Fitting a minibinder to a Burkholderiaceae helix-turn-helix transcriptional regulator

An exposed leucine flanked by arginines, serines and a glutamate poses a mixed problem: a binder has to cover a greasy patch while accommodating the polar groups around it. That was the site on this target, a helix-turn-helix transcriptional regulator from Burkholderiaceae.

Target sequence: MAANTASAQSSALSLSTTPQTLPLDGYSRWQNLKTFVPLSRESIRLREIAGRFPRRVQLGSQRCIAWPNREIHRWLSDPANYRAEA

Starting minibinder, 94 residues: QQQHNQNLSPAERRAQRIAEKYGRRLRRTARRLLESGLSFEGKYAAFAAAFLAVSDRVARLVPQPRLLMAVDVALDAPLAEFVDELYERHRQQQ

The two are predicted to dock like this:
């Protein structure tokens, strides 16, 4: 998206690395999610199905799965009591 | 007492013991479910409930947040074992 284009141009200007912190907005795909959430993919899926982990969403037209960063932040703040809606 | 094996503090050693105890409980539950007559979905749902109940219980036993997360991470092993075995048995029924 626009950030991707800006990142490519910033790289040409010697800038742009993957953030070391979880952004407050946007989405994280599995490769980024696993750097902030030390649980296995299986644990995350089980908790997601039970409403105890943020629900994944589809991004774009490529069946790209991602998790909303605001929900990941909510979960990180209190994983034991996190509840997805419903 | 000055037992400093593995460079663990007393709280860390207790958390490790809790992770081991509840890991064994989850493995025993997994075995019972895998050998039960429940459907694939029923086995998965029953294990998920047990796993989450264990997570809630260890949260009460391990008050330090960093150590609690480490216990939850350790419980990933019996979960992964259950999921792998459940899918393996389901495939063999085909």
């Amino acid at each position: 998206m626009a950030a991707n284009t800006a990142s490519a141009q910033s790289s040409a200007l010697s800038l742009s690395t993957t953030p070391q912190t979880l952004p407050l907005d946007g989405y994280s795909r599995w490769q980024n999610l696993k750097t902030f959430v030390p649980l296995s993919r299986e644990s995350i899926r089980l908790r997601e199905i039970a409403g105890r982990f943020p629900r994944r969403v589809q991004l774009g037209s490529q069946r790209c799965i991602a998790w909303p960063n605001r929900e990941i932040h909510r979960w990180l703040s209190d994983p034991a009591n996190y509840r997805a809606e419903a | 007492q000055q037992q400093h094996n593995q460079n663990l503090s007393p709280a860390e050693r207790r958390a490790q013991r809790i992770a081991e105890k509840y890991g064994r409980r989850l493995r025993r539950t997994a075995r019972r479910l895998l050998e039960s007559g429940l459907s694939f979905e029923g086995k998965y749902a029953a294990f998920a409930a047990a796993f989450l109940a264990v997570s809630d219980r260890v949260a009460r036993l391990v008050p330090q947040p960093r150590l609690l997360m480490a216990v939850d991470v350790a419980l990933d092993a019996p979960l992964a074992e259950f999921v792998d075995e459940l899918y393996e048995r389901h495939r063999q029924q085909q």

All structures and binding effects came from computation, and none was measured.

Initially, the binder's second helix gathered A48, F51 and L52 around target L46 and paired D56 with target R52. Its third helix ran along the target from P38 to L46. Each step made replacements in the parent sequence, meaning the best design up to that point.

1. The F51->Y + L52->W + S55->Q variant was predicted to bind less strongly. On the second helix, Y51 gave up packing against target R47 and hydrogen-bonded to target S43, while W52 and Q55 engaged R47. However, binder A48 lost contact with target L46. The larger side chains may have gained contacts at the expense of fit, and the parent sequence was kept.

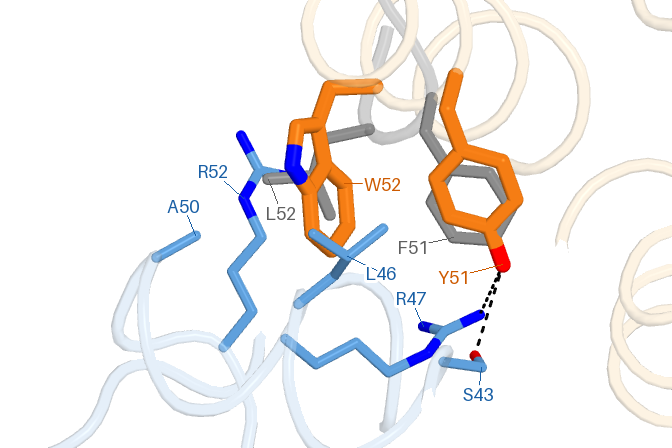
L52->W and F51->Y, with old side chains in gray, new ones in orange, and target S43, L46, R47, A50 and R52 in blue. Only one of the repeated predictions is pictured each time, with dashes for its possible hydrogen bonds; the discussion ignores those that don't recur across predictions.

2. Judged against the parent sequence, Y44->F + A48->F + D56->S conferred greatly diminished predicted binding. The variant could not be placed reliably, so any explanation rests on the old contacts. Phenylalanine may have crowded target L46 where A48 had fitted, and serine could not preserve the salt bridge to target R52.

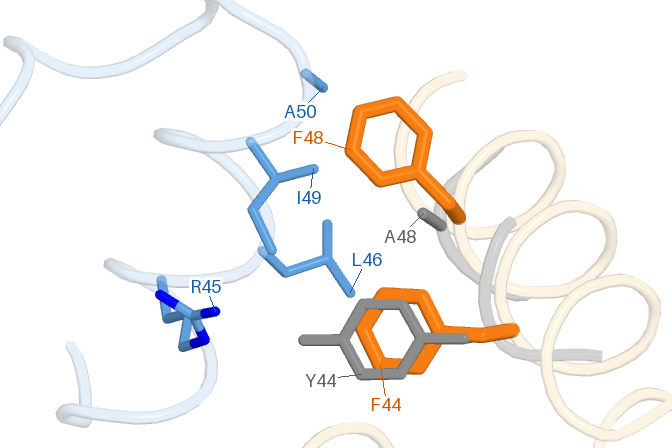
A48->F and Y44->F overlaid on the parent pose, near target R45, L46, I49 and A50.

3. A48->V + F51->Q was a large loss for modelled binding, with no dependable structure. Both original residues had touched target L46, and F51 also lay against target R47. Adding a branched side chain while swapping a ring for a polar amide plausibly spoiled this nonpolar cluster.

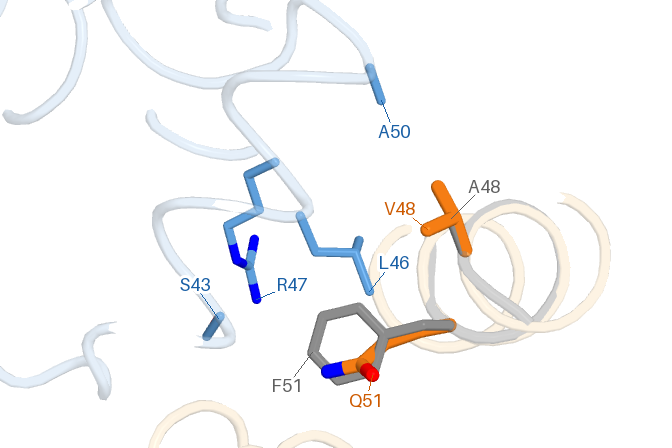
F51->Q and A48->V overlaid on the parent pose, near target S43, L46, R47 and A50.

4. I'd call Y44->I + D72->N a loser by a wide margin in predicted binding. Binder Y44 had only grazed target R45, L46 and I49, and D72 had only brushed target L39 and R47. Such faint contacts did not explain the drop, and the new binding mode was uncertain.

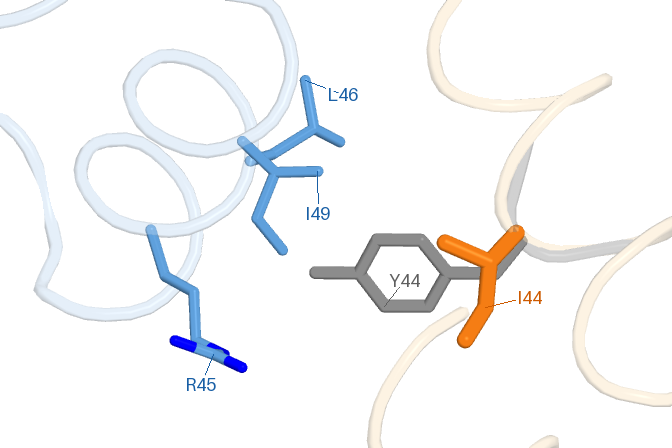
Y44->I overlaid on the parent pose, near target R45, L46 and I49.

5. The F51->T + D56->A + D72->S variant was expected to bind far less strongly, and its placement was doubtful. It lacked the ring covering target L46 and R47 and the carboxylate paired with target R52. Either loss could have mattered, as could removing the charge at binder position 72.

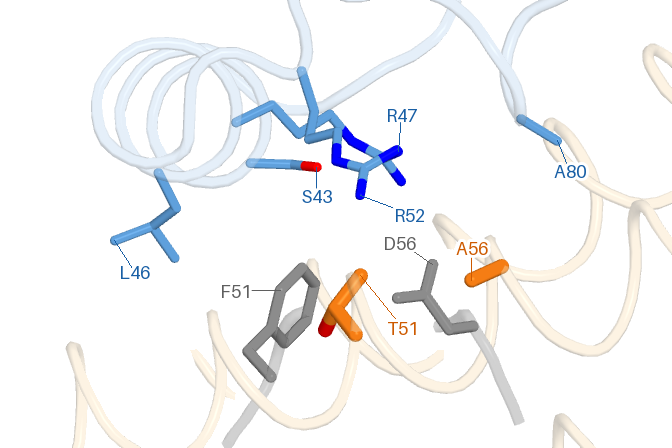
F51->T and D56->A with target S43, L46, R47, R52 and A80.

6. Relative to the parent sequence, A48->Y + L79->K sharply reduced computed binding. L79, on the third helix, had rested against target E42, S43 and L46. No trustworthy complex emerged, but a bulky ring and a new charge may both have been awkward neighbors for that target leucine.

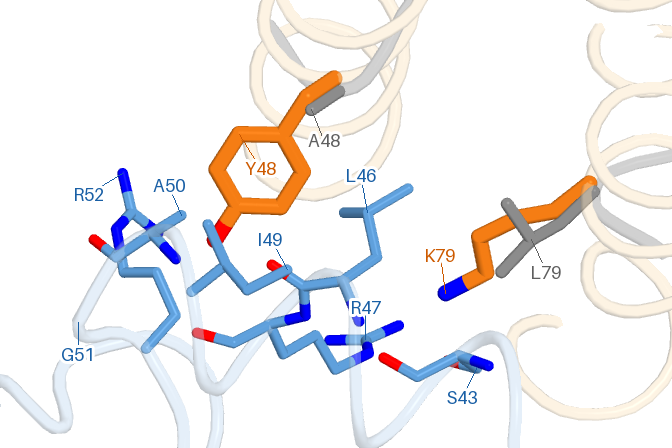
L79->K and A48->Y overlaid on the parent pose, near target residues including S43, L46 and A50.

7. Y44->I + V73->L + D76->S was a heavy loss for predicted binding and left the geometry unresolved. V73 had touched target P38, while D76 had hydrogen-bonded to the backbone of target S40 and to S43. Aspartate suits the start of a helix, where backbone amides are exposed, and a short, neutral serine may have been a poor substitute.

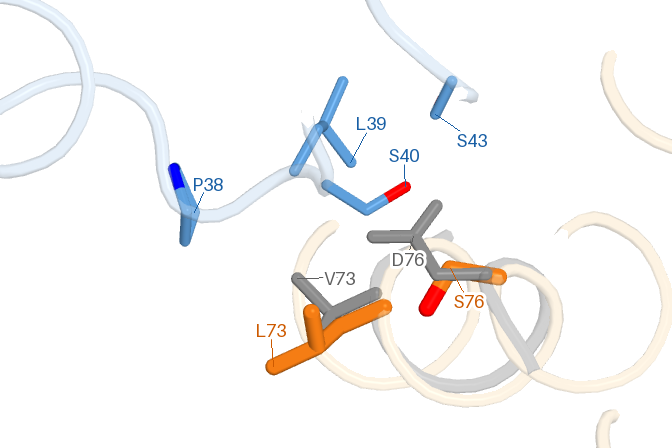
D76->S and V73->L overlaid on the parent pose, near target P38, L39, S40 and S43.

8. I'd rate F47->V + M69->V + L79->S much worse for modelled binding. Binder F47 had scarcely reached target L46, but M69 had covered target P38 and L39, and L79 had met the adjoining helix. Shrinking all three probably removed useful nonpolar surface, though no reliable structure confirmed this.

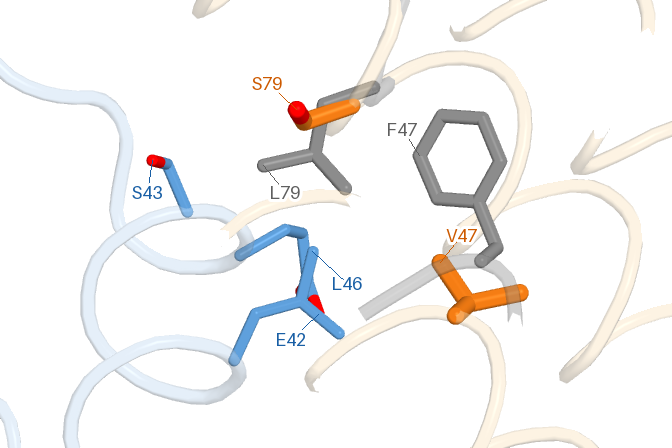
L79->S and F47->V with target E42, S43 and L46.

9. The A48->Y + D56->F + L79->N variant was predicted to bind much more weakly, without a settled orientation. It removed the acid facing target R52 and changed both A48 and L79 beside target L46, one to a bulky residue and one to a polar residue. These effects could not be separated.

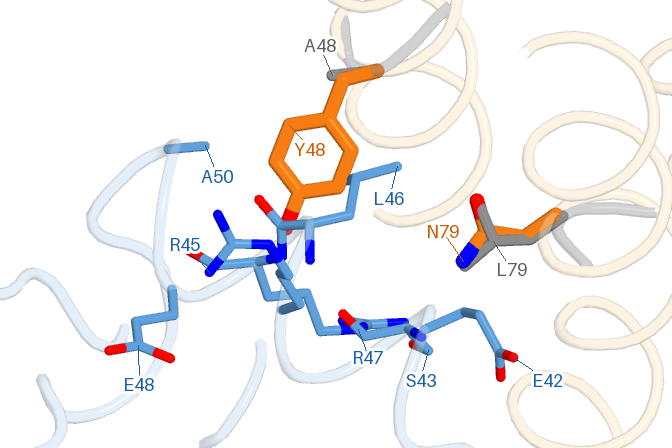
L79->N and A48->Y overlaid on the parent pose, near target residues including E42, S43 and L46.

10. Compared with the parent sequence, Y44->G + D76->S conferred far poorer computed binding, and no convincing complex. As in step 7, the hydrogen bonds to target S40 and S43 were at risk. Both steps also replaced binder Y44, however, and glycine could have loosened the second helix.

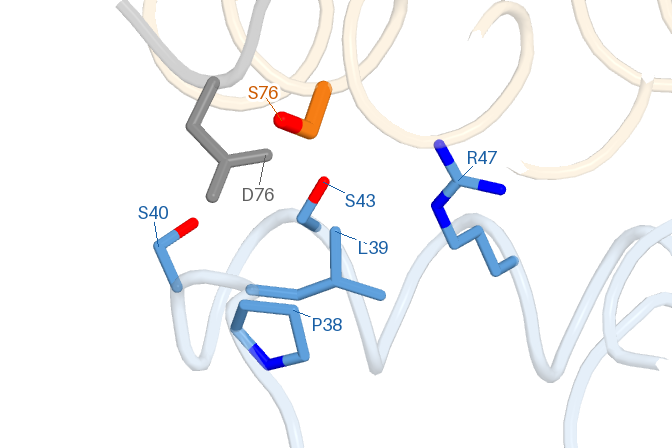
D76->S with target P38, L39, S40, S43 and R47.

11. Y44->L + V73->Y + L79->T was a major loss for expected binding. The new contacts could not be established, but tyrosine may have been too large beside target P38 and threonine too short to cover target L46. The starting design remained the parent sequence.

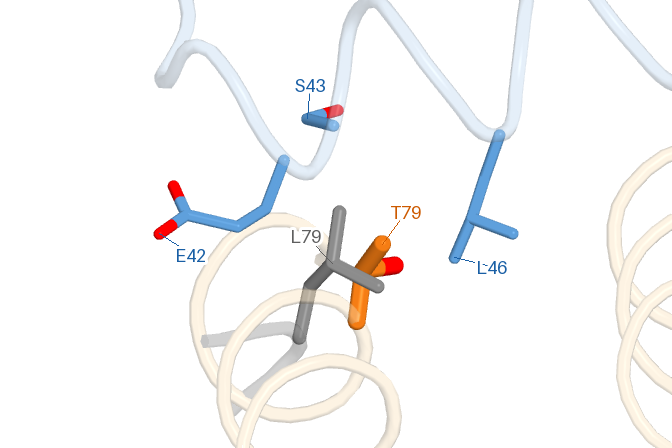
L79->T with target E42, S43 and L46.

12. I'd call Q6->A + D56->E + P65->T a winner for predicted binding. E56 kept the salt bridge to target R52 with a longer side chain. On the third helix, T65 met target P79, whereas the proline had made no lasting contact. Binder loop position 6 had no steady partner before or after. Extra reach and new packing may both have helped, and all three replacements were carried forward.

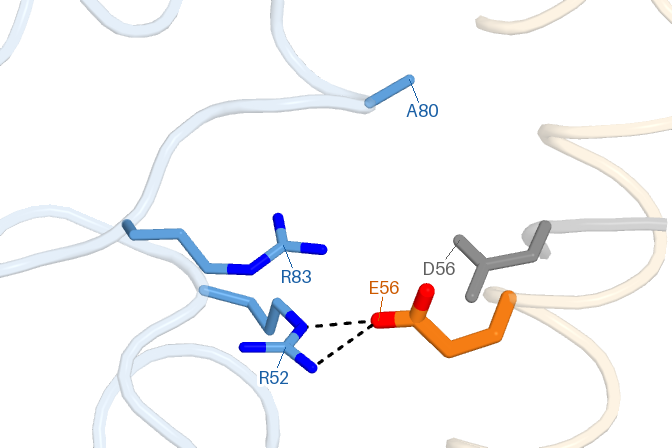
D56->E with target R52, A80 and R83.

13. The N5->D + E56->D variant was modelled as binding less strongly and was dropped. Either acid at position 56 paired with target R52, and neither residue at loop position 5 made a steady contact. Together with step 12, this suggested that glutamate reached the arginine more comfortably, although neither step changed position 56 alone.

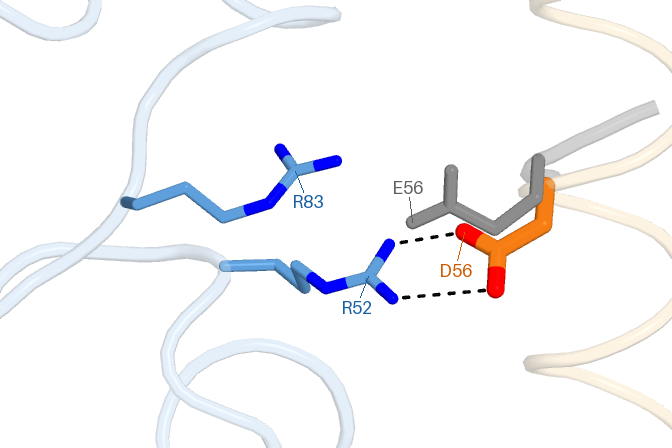
E56->D with target R52 and R83.

14. Judged against the parent sequence, L52->P + M69->A + L79->F greatly weakened predicted binding, leaving no clear placement. L52 had lain against target R47 and A50, and proline probably disrupted its helix. Alanine was unlikely to span target P38, L39 and W75 as M69 had, while F79 added bulk near target L46.

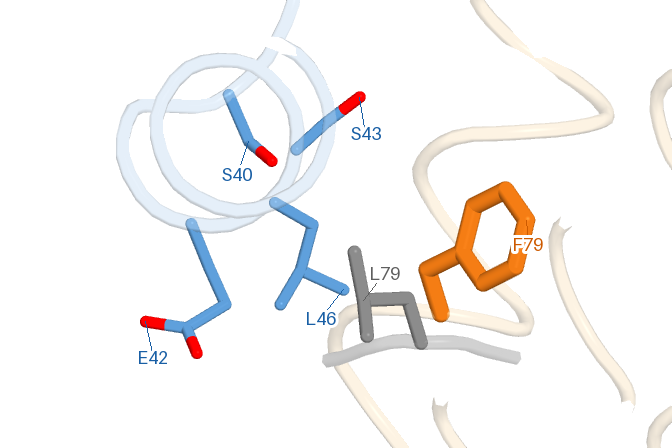
L79->F overlaid on the parent pose, near target S40, E42, S43 and L46.

15. F51->L + L52->V + M69->L was a steep loss for computed binding, and the complex was poorly defined. F51 and L52 had covered the target helix from S43 to A50, and M69 had reached target W75. Every replacement remained hydrophobic, which suggested that shape and length mattered at one or more of these positions.

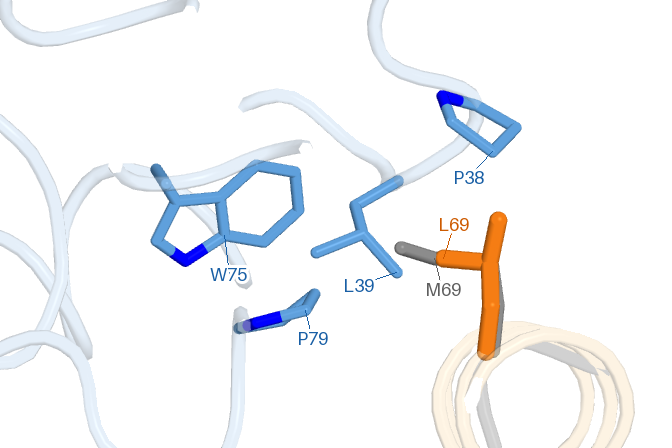
M69->L overlaid on the parent pose, near target P38, L39, W75 and P79.

16. I'd judge S55->D + L79->Y a severe setback for modelled binding. In the parent sequence, which was again retained, S55 hydrogen-bonded to target R47. Aspartate might have paired with that arginine, but no credible arrangement appeared. Tyrosine may have fitted poorly against target E42, S43 and L46, where leucine had sat.

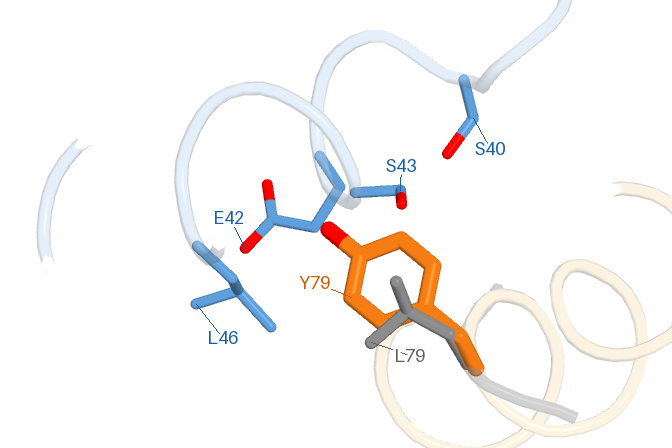
L79->Y overlaid on the parent pose, near target S40, E42, S43 and L46.

17. The P63->R + D72->Y variant was predicted to bind far more strongly, and both replacements were kept. D72 had formed a salt bridge with target R47 in the parent sequence, and Y72 packed against that arginine instead. Binder F51 also gained contact with R47, while M69 lost target L39. Arginine's flat guanidinium group and aliphatic stem suit aromatic neighbors, which may have outweighed the lost ion pair. Binder R63 had no steady target partner, but it could have contributed by altering its loop.

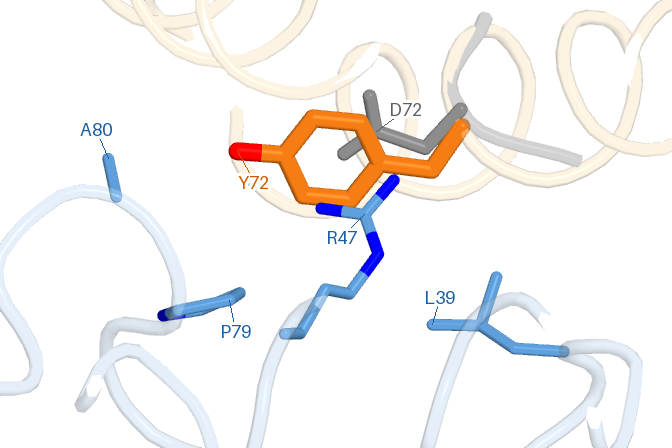
D72->Y with target L39, R47, P79 and A80.

The best design came from step 17 and carried Q6->A + D56->E + P63->R + P65->T + D72->Y. Its predicted binding was far better than that of the start, and its interface was modelled with confidence.

Final sequence: QQQHNANLSPAERRAQRIAEKYGRRLRRTARRLLESGLSFEGKYAAFAAAFLAVSERVARLVRQTRLLMAVYVALDAPLAEFVDELYERHRQQQ

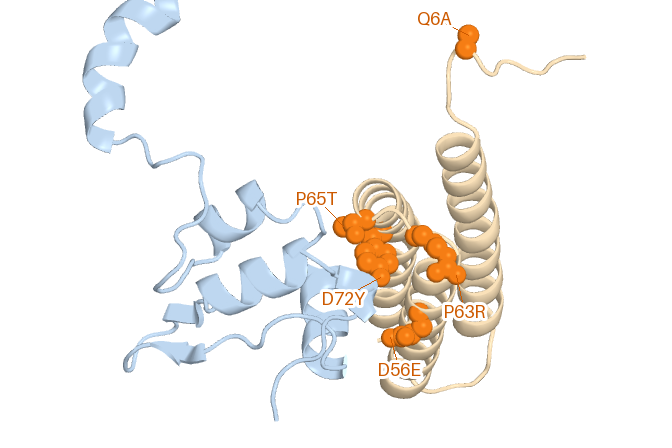
The whole final complex, with the target in pale blue, the binder in pale orange and side chains that differ from the start as orange spheres.

The predictions favor a closely fitted nonpolar cover for target L46, made from a small A48, aromatic Y44 and F51, and leucines at 52 and 79. Around target R47, they favor the rings of F51 and Y72 with a hydrogen bond from S55. Two binder acids serve the polar edges: E56 pairs with target R52, and D76 hydrogen-bonds to target S40 and S43. A long, flexible M69 spans target P38 and W75, with compact V73 against P38 and T65 against target P79.

The predictions argue against bulk at binder position 48, loss of the ring at 51, proline within the second helix, neutral residues at 56 or 76, and replacement of Y44, M69 or L79. Because every step combined replacements, these preferences for individual positions remain inferences.